The target is riboflavin synthase from Chloroflexota, the enzyme that completes the synthesis of vitamin B2. Its binding site here combines a largely hydrophobic helix, a long loop, the amino terminus and a few strand residues.

Target sequence: MFTGIVEEVGIIAKISDTAMTVQASTITEDLKLGDSIAVNGTCLTVVEFGPTEFSVDLSPETIRRTSLGQLSQGSMVNLERALMASDRMGGHIVQGHVDGTGRVISIKPDGASIVFRIRVPKRLNSYIVEKGFISVDGISLTVVKRGAASFTLAVIPYTLKNTNLIAVSVGDRVNLEADILAKYVESLMGRNPETKDTKSQGQN

The starting design is a helical minibinder of 69 residues: SEIEEFLEEVYEIQRNNTPREVVEELEKLAQSEKNPKQAEVLRLLVEAIIKGSKGREELLKIVEEVRRQ

Predicted complex (target, then binder):
């Protein structure tokens, strides 16, 4: 489990259909083989590491389901280690199970902040709640406005500078994970997403 | 609204707390919650935190202690 507070921005050293090596320094200090790291919000298992890098295995499904398949050598990635029971939760609950990808459709200044508008897959739209949380490339962000098939984020300069968002452009895909709290509320106080609710009447 | 108030309360419990503190407070809230659906949401959230955190056994002990009270 993660909180969506990016610990370090890593750089892709190598990537293939089966594995990825990430250059990093802070995140590697207390790693063990088998540890989980979120890479742009995707929970991956460490299979090899050194003082300045770590490697994870990739499945074809992970490559297809996430924005990770679009990365190349030199790409910036958000890194977060799995949460310890004693660590403060700076954001919200992020499982590291990417629900799908969104597309950046606009990036516009608004005072000191930058407003990102993200197109969201239809199936995730019901989990987008104004003033609620969403994970975008593993970053815990508050939803500002909700559209019919999009939502907006107000990104402050600190977040822009300390995440991969500094390098994101209009047209880029980003990993999305809806807040598990929003999923549970929808399930129990509205439709039930775990039962594929509109199709399985007897599970509520 | 009641749902908005519930969400705000849960977010406040999560903010700047440890998984130990969060599971303890959510379980206490679930025990006192009159709305059975809200109580169930709180218990599901506790289970997700326990399942997703390093130190799962420690978190389980904290929740079991609260349940005995």

All structures and binding effects are computed rather than measured, and could be mistaken. Each round modifies the running best and is compared with it.

Problem: Gln38, in the binder's third helix, rests against target Met189. Is binding diminished in the Q38G variant?

Solution: No, predicted binding is undiminished. Gly38 hardly reaches Met189 and binder Lys37 loses it too, but binder Val41 picks it up, perhaps compensating. The starting design stays.

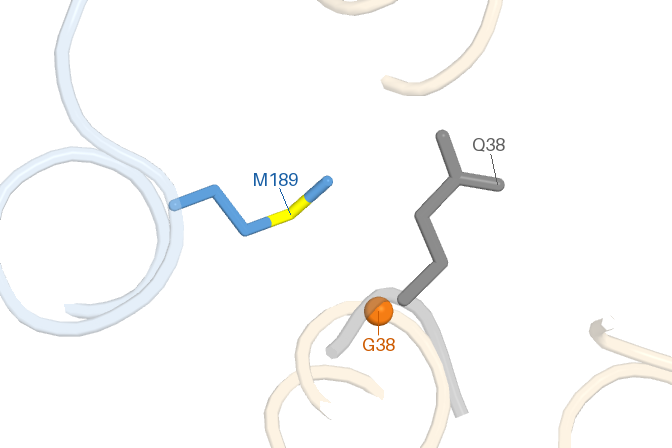
Q38G beside target Met189, with the old side chain in gray, the new in orange and the target in blue. Only one of the repeated predictions is pictured each time, with dashes for its possible hydrogen bonds; a bond that most other predictions lack is treated as absent in the text.

Problem: Pro19, in the binder's second helix, touches target Leu83, Ala85 and Met89. In which direction, if any, does P19V move binding?

Solution: Upward: predicted binding improves. Val19 keeps Leu83 and Ala85 and forms a backbone hydrogen bond with target Asp87, while binder Gln14 gains target Met89 and His92. Valine has the backbone NH that proline lacks, which probably helps it pair with the loop. P19V is carried forward.

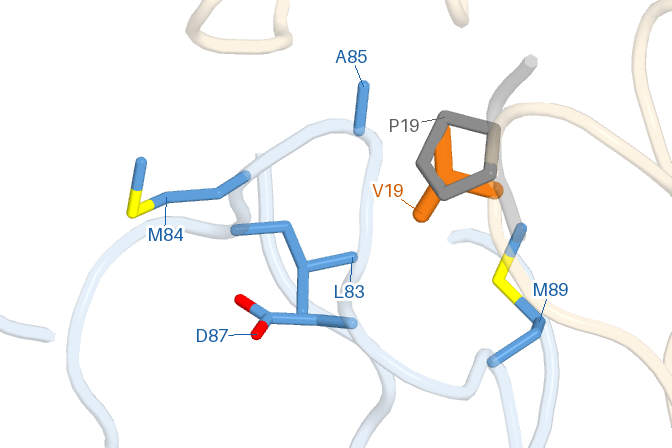
P19V with target Leu83, Ala85, Asp87 and Met89.

Problem: Binder Ile3 grazes target Val185 and Met189, Leu45 contacts target Ile93 and Ile180, and Leu59 meets target Ala85. Does I3L/L45S/L59R weaken the interaction?

Solution: Yes, it greatly weakens the modelled interaction. Leu3 settles against Val185, but Ser45 and Arg59 scarcely reach the target. Trading two leucines for polar residues likely costs hydrophobic packing, though no single replacement can be blamed.

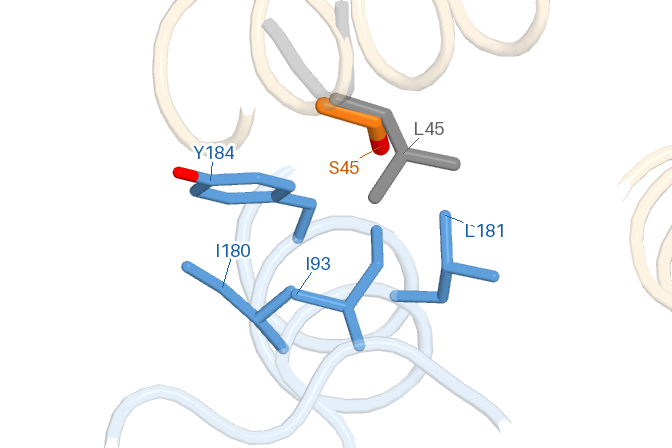
L45S with target Ile93, Ile180, Leu181 and Tyr184.

Problem: Tyr11, in the binder's first helix, lies against target Gly132, Phe133 and Leu181 and hydrogen-bonds to Asp179. Is binding diminished in the Y11V variant?

Solution: Yes, predicted binding is sharply diminished. Val11 retains only Phe133. It seems too short to span the target's strand and helix, and it has no hydroxyl to offer Asp179.

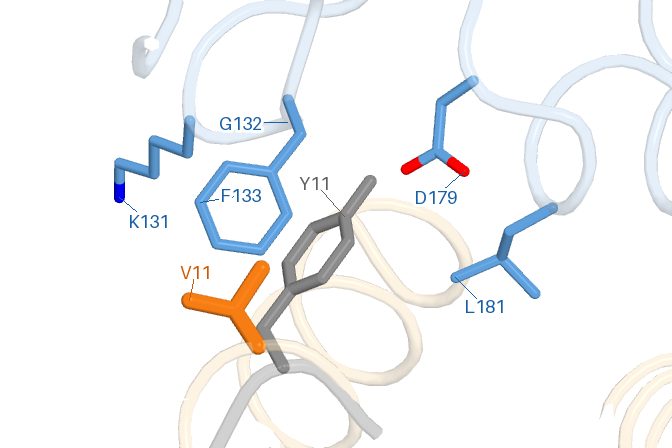
Y11V with target Gly132, Phe133, Asp179 and Leu181.

Problem: Binder loop residue Lys54 forms a salt bridge with target Asp35, touches Met84 and bonds to the Leu83 backbone. Which way, if at all, does K54L shift binding?

Solution: No directional change is predicted. Leu54 loses the salt bridge but contacts target Ala82, Leu83 and Met84 and adds a backbone bond to Ala85, plausibly an even trade. Lys54 stays.

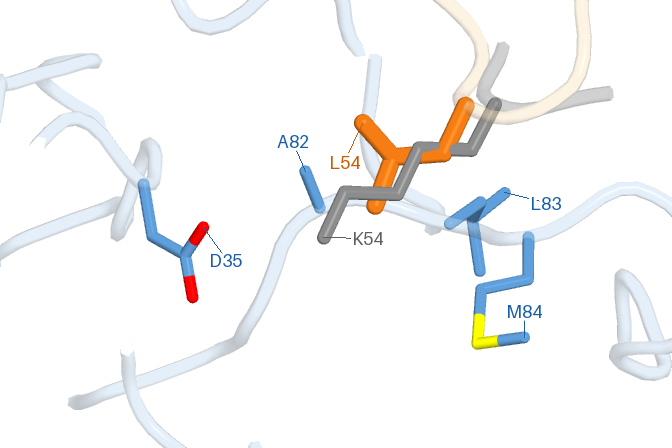
K54L with target Asp35, Ala82, Leu83 and Met84.

Problem: Arg20, in the binder's second helix, touches target Ser86 and shares a backbone hydrogen bond with Ala85. Does R20I weaken the interaction?

Solution: No, the computed interaction is essentially unaffected. Ile20 leans on Ala85 instead and keeps the bond, suggesting that the backbone matters most here. Arg20 stays.

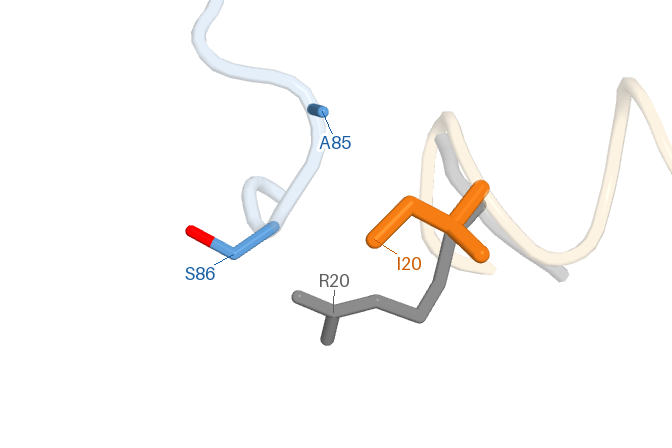
R20I with target Ala85 and Ser86.

Problem: Binder Arg15 skims target Arg88, Gly90, Gly91 and Phe133, Val41 sits against target Tyr184, Val185 and Leu188, and Ser53 brushes target Met1 and Leu83. Is binding diminished in the R15E/V41I/S53T variant?

Solution: No; predicted binding is enhanced. Glu15 lies against Phe133, Ile41 adds target Met189, and Thr53 meets target Met84 and Ala85. The extra carbon at positions 41 and 53 may fill small gaps, but the credit cannot be divided. All three join the running best.

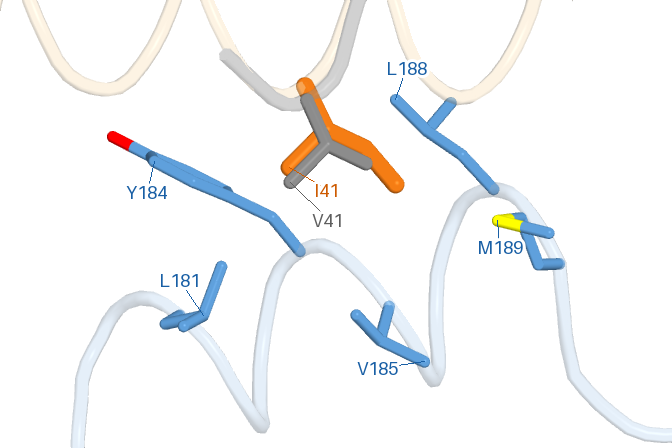
V41I with target Tyr184, Val185, Leu188 and Met189.

Problem: Binder Lys37 touches target Met189, Gly52 bonds to the backbone of target Met1, and Lys54 engages target Asp35, Leu83 and Met84. What is the direction of any binding change with K37A/G52L/K54H?

Solution: Predicted binding holds level. Ala37 largely withdraws and His54 lacks the salt bridge, while Leu52 keeps its backbone bond and nestles against target Met1 and Gln95. Gains and losses may cancel, and the set is not kept.

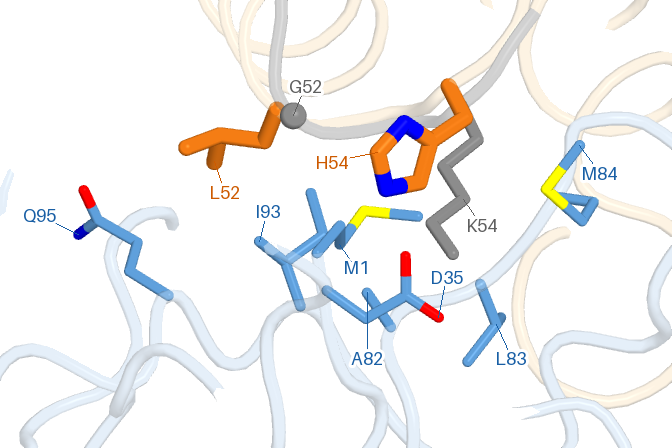
K54H and G52L with target Met1, Asp35, Met84 and Gln95.

Problem: Binder Val10 contacts target Leu181, Arg20 meets target Ala85 and Ser86, and Lys37 touches target Met189. Does V10N/R20V/K37S weaken the interaction?

Solution: Yes, the predicted interaction is much weaker. Asn10 has no lasting target contact, Val20 keeps the backbone bond, and Ser37 only grazes target Leu188. Binder Tyr11 also loses target Gly132. Since positions 20 and 37 tolerate other replacements, the polar residue at position 10 is the likeliest cause, though it is not tested alone.

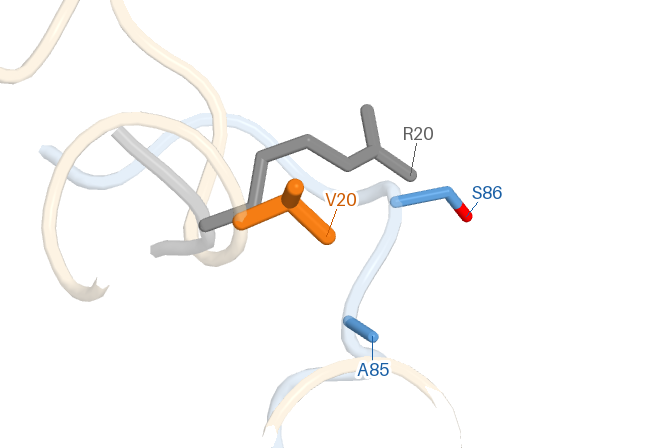
R20V with target Ala85 and Ser86.

Problem: Binder Phe6 lightly brushes target Leu181 and Val185, Arg20 meets target Ala85 and Ser86, and Lys54 pairs with target Asp35. Is binding diminished in the F6W/R20W/K54N variant?

Solution: Yes, modelled binding is diminished. Trp6 only skims Val185, Trp20 rests on Ala85, and Asn54 makes backbone bonds but no salt bridge. The tryptophans may add bulk for little return, but the contacts do not clearly explain the drop.

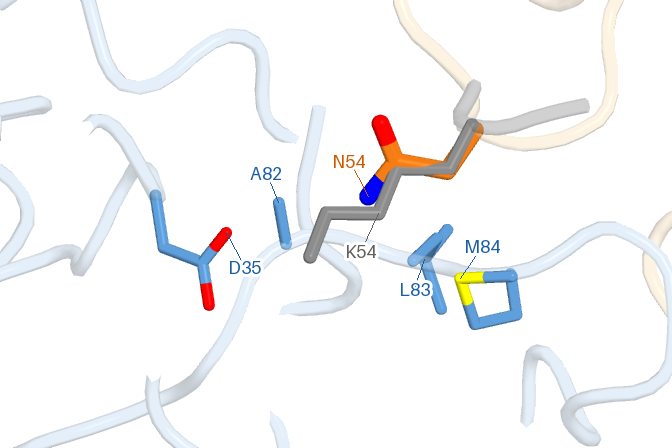
K54N with target Asp35, Ala82, Leu83 and Met84.

Problem: In the current running best, Tyr11 still reaches target Gly132, Phe133, Asp179 and Leu181. Which way, if any, does Y11V move binding in this background?

Solution: Downward: predicted binding deteriorates, though less steeply than before. Val11 again holds only Phe133, supporting the idea that tyrosine's ring and hydroxyl suit this spot.

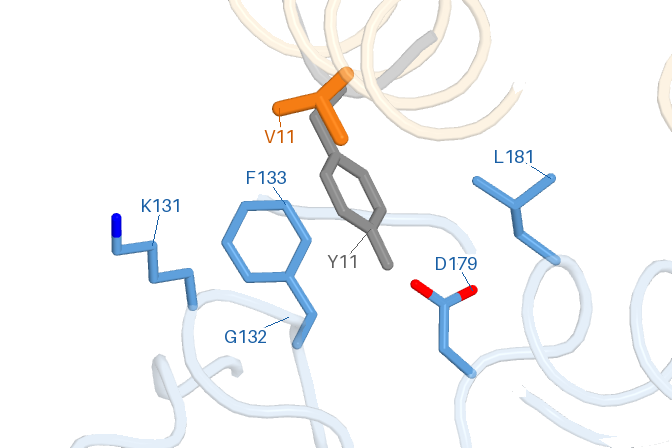
Y11V with target Lys131, Gly132, Phe133, Asp179 and Leu181.

Problem: Binder Asn17 bonds to the backbone of target Met89, Lys37 touches target Met189, and Ile49 presses against target Ile93. Does N17D/K37W/I49T weaken the interaction?

Solution: Yes, it severely weakens the computed interaction. Asp17 keeps the backbone bond, Trp37 shifts to target Leu188, and Thr49 hardly reaches Ile93. Lost hydrophobic contact at position 49 is one plausible cause, although the new charge or the bulky tryptophan could contribute.

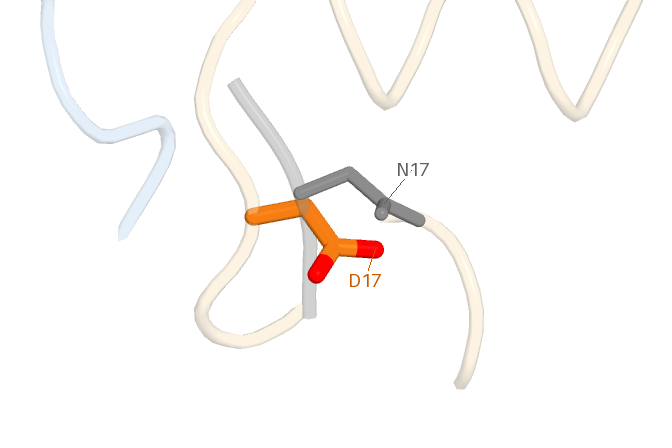
N17D, with no target residue near enough to be drawn.

Problem: Leu7, in the binder's first helix, contacts target Leu181. In which direction, if any, does L7Y change binding?

Solution: Upward: binding is predicted to improve. Tyr7 covers target Leu181, Ala182 and Val185, and binder Tyr11 gains a hydrogen bond to the backbone of target Phe133. The broad ring probably buries more of the target's hydrophobic helix. L7Y is carried forward.

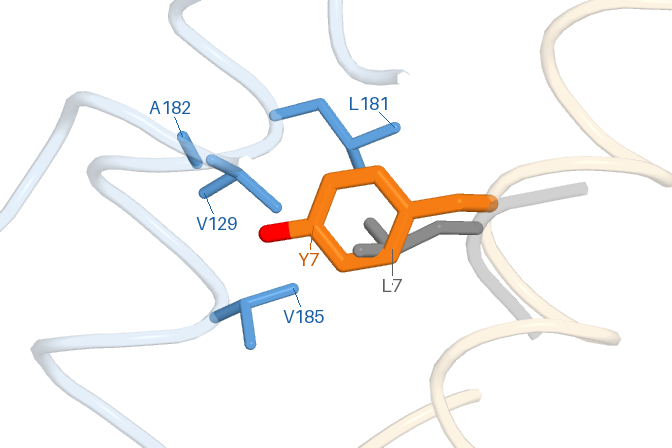
L7Y with target Val129, Leu181, Ala182 and Val185.

Problem: Val22, in the binder's second helix, touches target Met89. Does V22I weaken the interaction?

Solution: No, the modelled interaction is about the same. Ile22 still meets only Met89, so the added carbon appears to offer little. Binder Tyr11 loses its new hydrogen bond and Ile3 its contact with target Met189, without evident cost. Val22 stays.

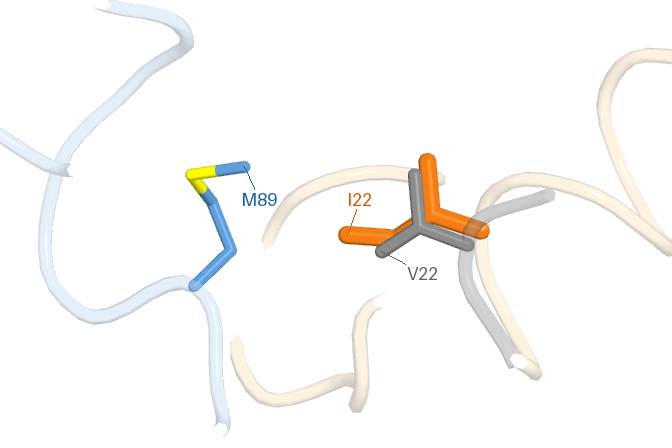
V22I with target Met89.

Problem: Binder Tyr11 engages target Gly132, Phe133, Asp179 and Leu181, Gln14 contacts target Met89, His92 and Ile93, and Thr18 touches target Ser86 and Asp87. Is binding diminished in the Y11I/Q14T/T18H variant?

Solution: Yes, predicted binding is diminished. Ile11 keeps only Phe133, Thr14 just grazes Met89, and His18 moves to target Arg88. Binder Arg20 also loses its backbone bond to target Ala85. The drop fits both Y11V rounds, though all three replacements may share in it.

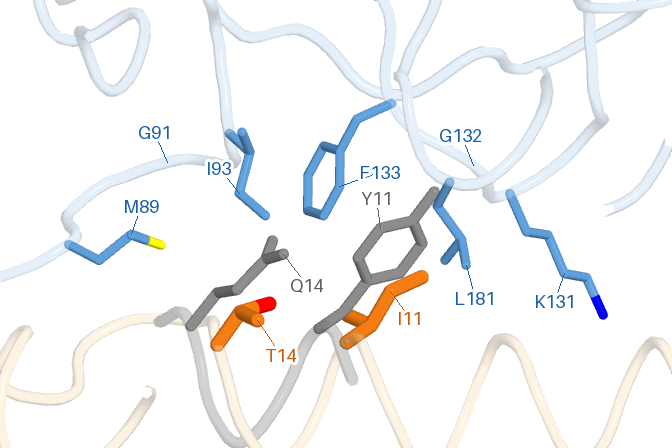
Y11I and Q14T with target Met89, Ile93, Gly132, Phe133 and Leu181.

The best design of the series carries L7Y/R15E/P19V/V41I/S53T and is predicted to bind far better than the start, with a confidently modelled interface: SEIEEFYEEVYEIQENNTVREVVEELEKLAQSEKNPKQAEILRLLVEAIIKGTKGREELLKIVEEVRRQ

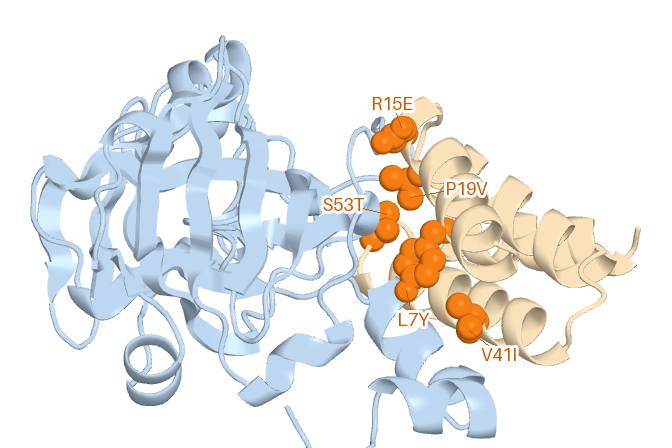
The final complex, with the target in pale blue, the binder in pale orange and side chains that differ from the start as orange spheres.

Against the target's helix and neighbouring strand, the predictions favor aromatic and hydrophobic side chains. Binder Tyr7 covers the helix, and Tyr11 spans target Phe133 and Leu181 while bonding to Asp179. Grouped replacements suggest, less directly, keeping binder Val10, Ile41 and Leu45 on that helix, Ile49 against target Ile93, and Leu59 against target Ala85.

Along the target's long loop, the predictions favor backbone hydrogen bonds, with valine preferred to proline at binder position 19. Binder positions 20, 22, 38 and 54 each accept at least one alternative. What they disfavor is shrinking Tyr11 to a branched aliphatic residue and, probably, putting polar side chains where the binder meets the target's hydrophobic surface.